A binder for this site on the transcription termination/antitermination protein NusG, from the Terrabacteria group, had to solve a mixed chemical problem. The surface placed aromatic and aliphatic side chains, which favor burial, beside charged residues and exposed backbone groups, which need polar partners once water is displaced. A series of variants of a 93-residue helical minibinder was compared at this site. All structures and binding effects were model predictions, and experiments might show something different.

Target sequence: MEGQRHWYVIHTYSGYENKVKLNLESKVHSLGMEDMIFQVLVPMQDELETKDDQQKVVSRKVFPGYVLIEMIVDDRTWYAVRNTPGVTGFVGTGTKPIPLSPREVARILGKQSTGKKEASVEAPIRMKCPVELDQTVRIKAPGFNDMVGTVAEISDEQQKVKVMIEMFGRVTPVEVNFSQVEAIE

Starting binder sequence: SRVEEFEREMRRLIRKYRREFGRAKTLEELRRKAREFLEELARIYRKYLGVDPEEEKRAVNQPWKSFSDYRRKLQFFLFLLKGMLPFYRPYIQ

Predicted structure:
């Protein structure tokens, strides 16, 4: 693994992911490390958000507080990355970085929003889930409008929420899309 | 073997906290579960690797404000640990 090009994960402060990417790219150029540090990636996925009767595509961080970096690790490159403002360390065995497996890299790269790959459900744009597990919610779907229930399951992959509602004395699971449910707390 | 023991303990930890983080309802509950997770992770790291997970502790213990973001961070960390298991072998004591 020494001298080999691998993908690694670095921890950042929450909200500093893009700043870390820019600072790393600048440092790579200024230190002349382009032959050792190849790519810096903040994993993003496009999501559809409904607000004020408008649908808008927003890019969301799939992995908050993380940045991916493709590099050859040695003492110089390790030090340069660790001393970049906003970096709190590498994911690994304490201070030693551990590379991502090739399978996990392929999955993460397939989810990059600019890559246009469909690694999630069939919808071209992924919605942010508006509710959480065990939350009391209102259903906004034809046939079930204004029914109230409790969230039992969330599938980000299918973009669906399973809500347990009471119908005619029975608790019945109803599966709805993210757009068809809202919190009523 | 010692490698097999490490991987079994790590997989058990990963399965446990995948469930625990998924079932958490509040940010306070997530923070508590994350601290418990880190204590168990540190025990495994000390036993098999002879190190403390300092960087992981620092990252997880930041003052996260978003429940959704924090849960995603924690769940992704479990995903990373699972994918990294084979690469721990040179460091297992």
């Amino acid at each position: 693994m020494e001298g080999q090009r691998h993908w690694y994960v670095i921890h950042t402060y929450s909200g500093y992911e893009n700043k870390v990417k820019l600072n790393l790219e600048s440092k790579v150029h200024s230190l002349g490390m382009e032959d050792m540090i190849f790519q810096v990636l903040v994993p993003m996925q496009d999501e559809l958000e409904t607000k004020d009767d408008q649908q808008k595509v927003v890019s969301r961080k799939v992995f908050p507080g993380y940045v991916l970096i493709e590099m050859i690790v040695d003492d110089r490159t390790w030090y340069a990355v660790r001393n970049t403002p906003g970096v709190t360390g590498f994911v690994g065995t304490g201070t030693k970085p551990i590379p991502l497996s090739p399978r996990e890299v392929a999955r993460i790269l397939g989810k990059q929003s600019t890559g246009k790959k469909e690694a999630s459900v069939e919808a071209p744009i992924r919605m942010k889930c508006p509710v959480e597990l065990d939350q009391t919610v209102r259903i906004k779907a034809p046939g079930f409008n204004d029914m109230v229930g409790t969230v039992a399951e969330i599938s980000d992959e299918q973009q669906k929420v399973k809500v347990m509602i009471e119908m005619f004395g029975r608790v019945t699971p109803v599966e709805v899309n993210f757009s068809q449910v809202e919190a009523i707390e | 073997s010692r490698v097999e023991e490490f991987e079994r303990e790590m997989r058990r930890l990963i399965r446990k906290y995948r469930r625990e983080f998924g079932r958490a309802k509040t940010l306070e509950e997530l923070r508590r579960k994350a601290r418990e997770f880190l204590e168990e992770l540190a025990r495994i790291y000390r036993k098999y690797l002879g190190v403390d997970p300092e960087e992981e502790k620092r990252a997880v213990n930041q003052p996260w404000k978003s429940f959704s973001d924090y849960r995603r961070k924690l769940q992704f960390f479990l995903f990373l640990l699972k994918g990294m298991l084979p690469f721990y072998r040179p460091y297992i004591q």

In the starting model, the binder's third helix met the target around Arg82 and Thr88 to Gly92, while its fourth helix lay across a largely nonpolar surface that included Phe63, Tyr66, Val91 and Ile98. Each variant was compared with the working design, the best one up to that point.

## Step 1: Phenylalanine 87 to lysine

Changing phenylalanine 87 to lysine, in the fourth helix, was predicted to improve binding greatly. The phenylalanine had rested against target Met1, Ile98, Pro99 and Ser101. Lysine kept the Ile98 contact, donated a hydrogen bond to the Pro99 backbone and formed a salt bridge with target Glu104. Elsewhere, binder Arg58 gained contact with target Thr88 and binder Arg72 bonded to the target Lys61 backbone, while binder Tyr91 left Ile98. This partly polar patch probably suited a flexible, polar-tipped side chain better than an aromatic ring, although the gain could not be assigned to any one bond. Lys87 entered the working design.

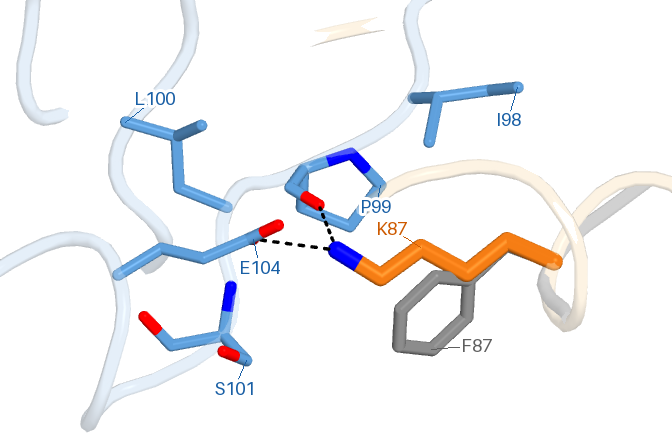
Phenylalanine 87 to lysine, with the old binder overlaid on the new pose, the old side chain gray, the new one orange, and target residues including Ile98, Pro99 and Glu104 blue. Only one of the repeated predictions is pictured each time, with dashes for its possible hydrogen bonds; the description keeps to bonds found in a majority of the models.

## Step 2: Phenylalanine 76 to methionine

The substitution of phenylalanine 76 to methionine, also in the fourth helix, left predicted binding about the same. Methionine still lay against target Phe63 and Tyr66 but no longer reached Ile108, and binder Leu80 lost touch with target Val91. A flexible nonpolar chain apparently served this aromatic patch about as well as a ring. Phe76 was retained.

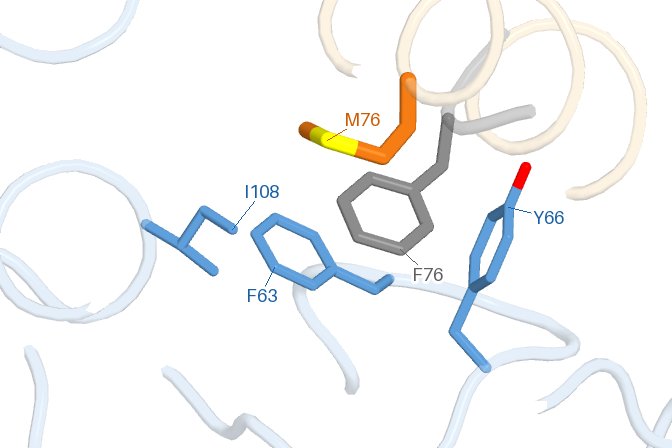
Phenylalanine 76 to methionine, beside target Phe63, Tyr66 and Ile108.

## Step 3: Leucine 49 to tyrosine

In the second helix, changing leucine 49 to tyrosine was predicted to impair binding. Leucine had only grazed Thr93 in a target loop, whereas tyrosine made fuller contact with it. The contacts did not explain why the larger residue fared worse, and Leu49 stayed.

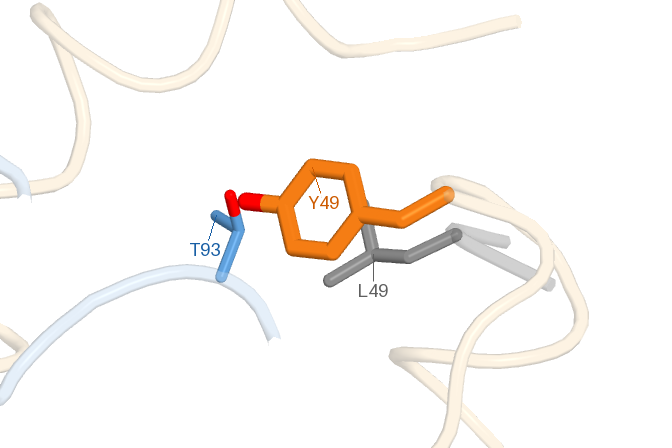
Leucine 49 to tyrosine, next to target Thr93.

## Step 4: Lysine 73 to tyrosine

Predicted binding was essentially unchanged on converting lysine 73 to tyrosine in the fourth helix. Both residues hydrogen-bonded to target His11, lay against Tyr66 and bonded to it through their own backbone. Tyrosine traded the lysine's hydrogen bond to the target Gly65 backbone for close contact with His11 and Gly65, with small contact changes elsewhere. The added packing may have offset the lost bond. The working design kept Lys73.

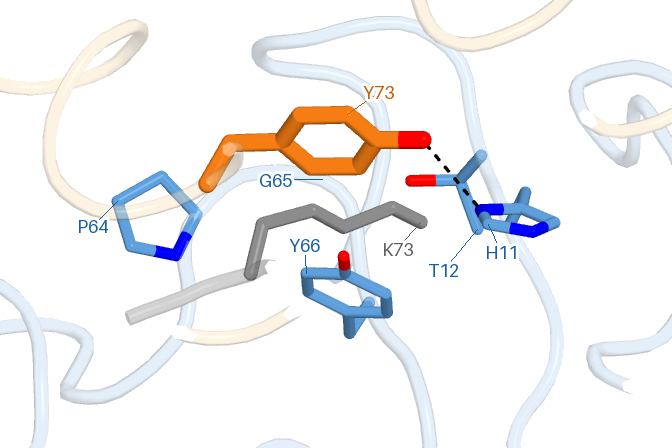
Lysine 73 to tyrosine, with target His11, Gly65 and Tyr66.

## Step 5: Arginine 72 to alanine

Trimming arginine 72 to alanine, in the fourth helix, had no appreciable effect on predicted binding. The salt bridge to target Glu47 and the hydrogen bond to the Lys61 backbone disappeared, leaving only contact with Pro64. Those polar links probably contributed little, as often happens where water competes for them. The substitution was not carried forward.

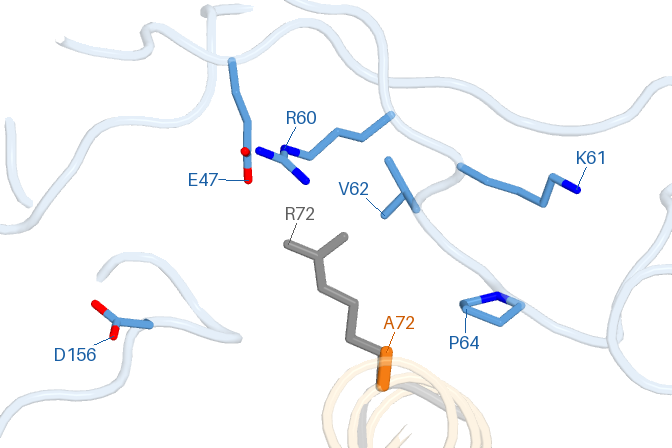
Arginine 72 to alanine, with target Glu47, Lys61 and Pro64.

## Step 6: Arginine 18 to asparagine

Changing arginine 18 to asparagine, in the first helix, was predicted neither to improve nor to impair binding. Arginine had formed a salt bridge with target Glu153, outside the main site, while asparagine had no consistent partner on the target. This outlying ion pair therefore seemed dispensable. Arg18 remained.

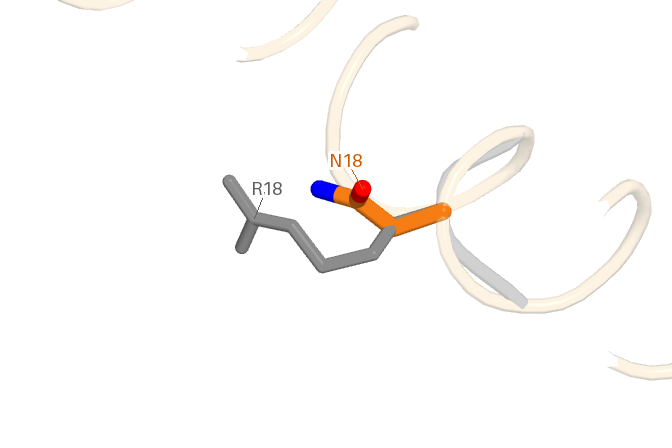
Arginine 18 to asparagine, with the old binder overlaid on the new pose and no target residue near enough to draw.

## Step 7: Lysine 25 to histidine

A loop substitution, lysine 25 to histidine, made little difference to predicted binding. Neither residue engaged the target persistently, which probably accounted for the result. Binder Arg72 lost its hydrogen bond to the target Lys61 backbone without evident cost. Lys25 was kept.

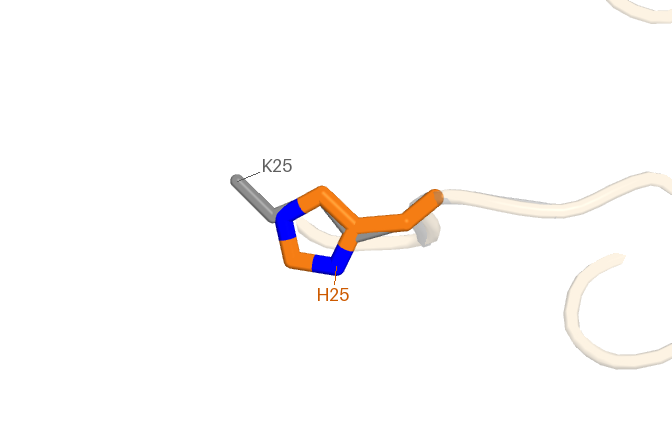
Lysine 25 to histidine, with the old binder overlaid on the new pose and no target residue within drawing range.

## Step 8: Phenylalanine 76 to tyrosine

Converting phenylalanine 76 to tyrosine was predicted to impair binding. This fourth-helix ring kept its contact with target Phe63 but exchanged Tyr66 and Ile108 for Val62. New contacts elsewhere, from binder Tyr45 to target Thr93 and from binder Arg72 to target Asp156, did not make up the difference. Because methionine had lost Ile108 without penalty, the likelier causes were the separation from Tyr66 or the cost of placing a hydroxyl in nonpolar surroundings. Phe76 stayed in the working design.

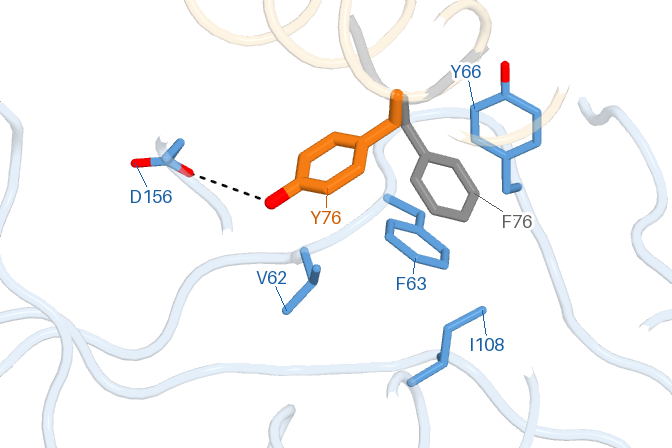
Phenylalanine 76 to tyrosine, among target Val62, Phe63, Tyr66 and Ile108.

## Step 9: Tyrosine 91 to glutamine

Near the end of the fourth helix, changing tyrosine 91 to glutamine left predicted binding much as it was. Tyrosine had leaned against target Thr93 and Lys96. Glutamine gave up Lys96 but stayed beside Thr93 and added a hydrogen bond to it, suggesting that this edge of the site accepted either a ring or an amide. Tyr91 was retained.

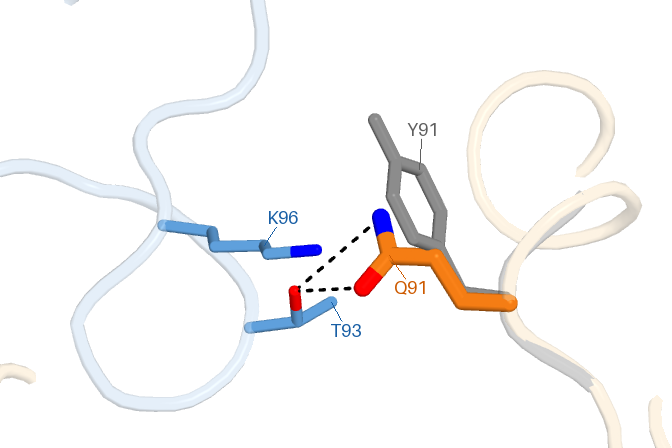
Tyrosine 91 to glutamine, near target Thr93 and Lys96, with the old binder overlaid on the new pose.

## Step 10: Glutamate 55 to aspartate

Shortening glutamate 55 to aspartate, in the third helix, was predicted to improve binding. Aspartate preserved the salt bridge with target Arg82, the contact with Gly89 and the hydrogen bond to the Phe90 backbone, and it also met Thr95. Binder Leu49 settled against target Thr93, while binder Tyr91 parted from target Lys96. With one methylene fewer, the acid may have made the same polar bonds with a closer fit and less flexibility to surrender. Asp55 joined Lys87 in the working design.

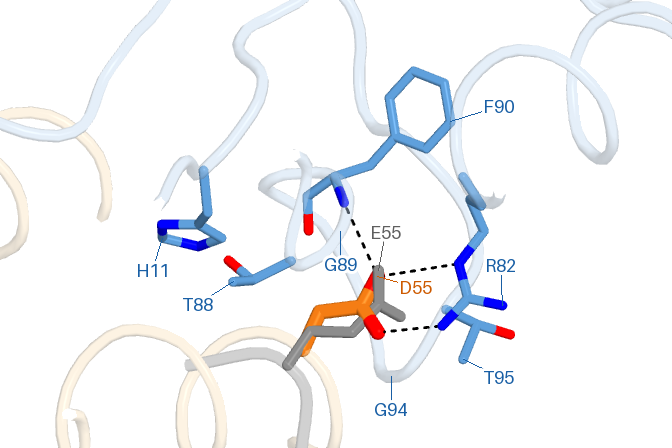
Glutamate 55 to aspartate, with target Arg82, Gly89, Phe90 and Thr95.

## Step 11: Methionine 84 to leucine

No clear change in binding was predicted for methionine 84 to leucine, in the fourth helix. Methionine had nestled against target Val91 and Ile98, whereas leucine only brushed Val91 and Glu104. Binder Leu80 gained contact with target Ile108, which may have compensated for the looser fit. Met84 remained.

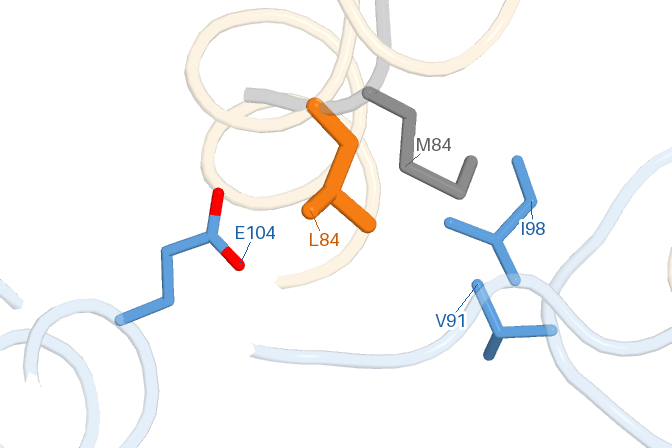
Methionine 84 to leucine, with target Val91, Ile98 and Glu104.

## Step 12: Methionine 84 to tryptophan

Enlarging methionine 84 to tryptophan was predicted to impair binding. The indole maintained the contacts with target Val91 and Ile98 and extended to Leu100, but binder Leu49 lost contact with target Thr93. Since the smaller leucine had been tolerated, the bulky, rigid ring may have disturbed how the binder sat on the target. The working design kept Met84.

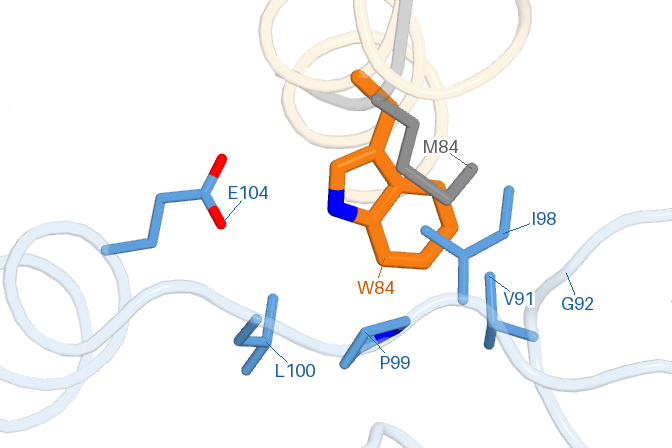
Methionine 84 to tryptophan, with target Val91, Ile98 and Leu100.

## Step 13: Phenylalanine 77 to leucine

In the fourth helix, changing phenylalanine 77 to leucine was predicted to improve binding. Phenylalanine had made only glancing contact with target His11, Tyr66 and Val91. With leucine present, the binder backbone at this position formed a hydrogen bond to Tyr66. Removing a large, poorly engaged ring may have let the helix fit more comfortably. The bond alone was an uncertain explanation, since it had also appeared in step 4 without a gain. Leu77 was carried forward.

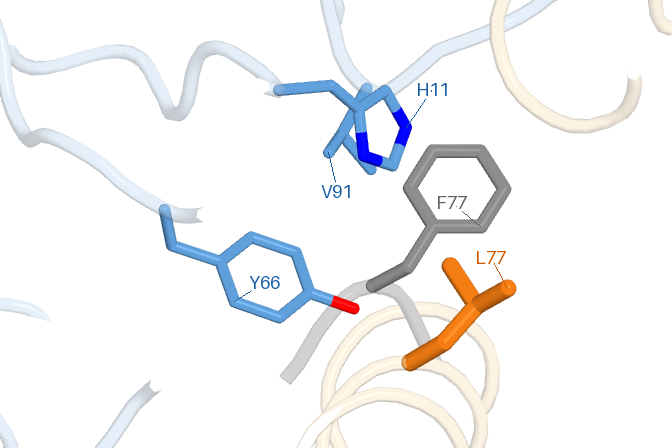
Phenylalanine 77 to leucine, beside target His11, Tyr66 and Val91.

## Step 14: Lysine 87 to glutamine

Predicted binding held roughly steady on changing lysine 87 to glutamine. Glutamine stayed against target Ile98 but lacked both the Pro99 backbone hydrogen bond and the Glu104 salt bridge. Binder Phe79 and Tyr91 gained contact with target Ile108 and Ile98, respectively, and binder Arg72 came near the like-charged target Arg60. Either the new packing compensated, or the benefit in step 1 owed more to replacing phenylalanine with a polar residue than to lysine's particular bonds. Lys87 was retained.

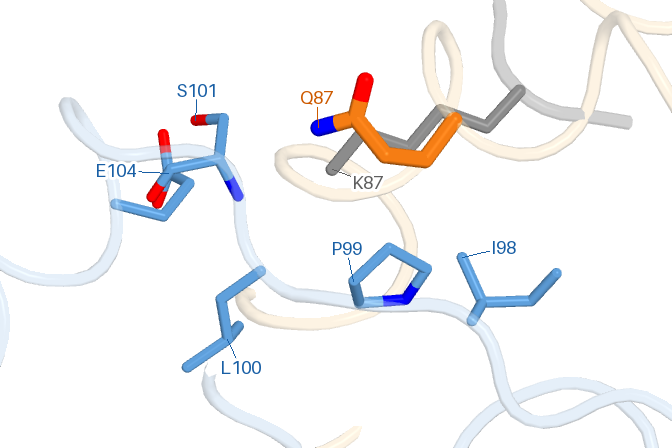
Lysine 87 to glutamine, with target Ile98, Pro99 and Glu104.

## Step 15: Aspartate 55 to isoleucine

The third-helix substitution of aspartate 55 to isoleucine was predicted to impair binding severely. The variant could not be placed reliably on the target, so its contacts were unknown. An isoleucine side chain can neither pair with target Arg82 nor hydrogen-bond to the Phe90 backbone, as both acids had done, and losing that anchor was a plausible cause. Asp55 stayed.

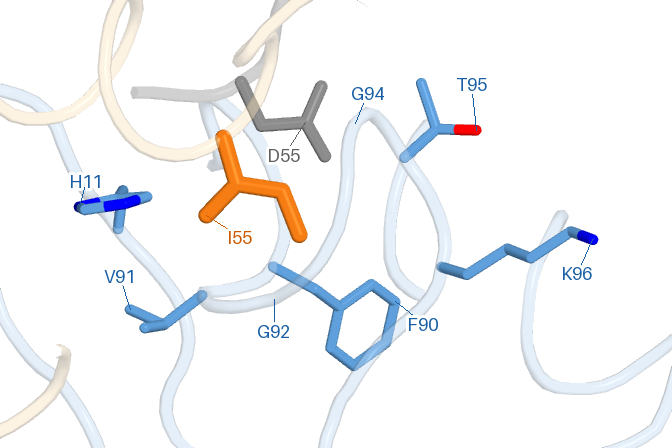
Aspartate 55 to isoleucine, with the variant overlaid on the earlier design's pose near target His11, Phe90 and Thr95.

## The resulting design and the preferences of the site

The best design overall combined Asp55, Leu77 and Lys87. It was predicted to bind far better than the starting design, and its interface was modelled with confidence.

Final binder sequence: SRVEEFEREMRRLIRKYRREFGRAKTLEELRRKAREFLEELARIYRKYLGVDPEDEKRAVNQPWKSFSDYRRKLQFLLFLLKGMLPKYRPYIQ

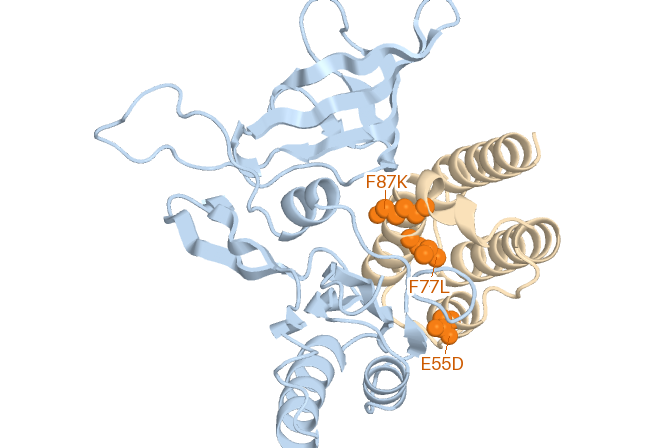
The whole final complex, with the target pale blue, the binder pale orange and the side chains that differ from the start as orange spheres.

The predictions favored a nonpolar core flanked by polar residues. Binder position 55 did best with a short acid facing target Arg82 and the Phe90 backbone. Position 87, beside target Ile98, favored a flexible polar chain, with lysine and glutamine about equal. In the core, position 76 suited phenylalanine or methionine against target Phe63 and Tyr66, position 77 preferred leucine to phenylalanine, and position 84 accepted methionine or leucine near target Val91. Binder Leu80 also lay in this core, and binder Tyr45 and Glu56 bonded to the target Gly92 backbone, but these were not varied. Binder positions 18, 25, 72, 73 and 91 tolerated the substitution tried at each.

The predictions argued most strongly against isoleucine at position 55 and phenylalanine at 87. They also disfavored tyrosine at 49 or 76 and tryptophan at 84, so a side chain of fitting size and polarity was a better choice than one that simply touched more of the target.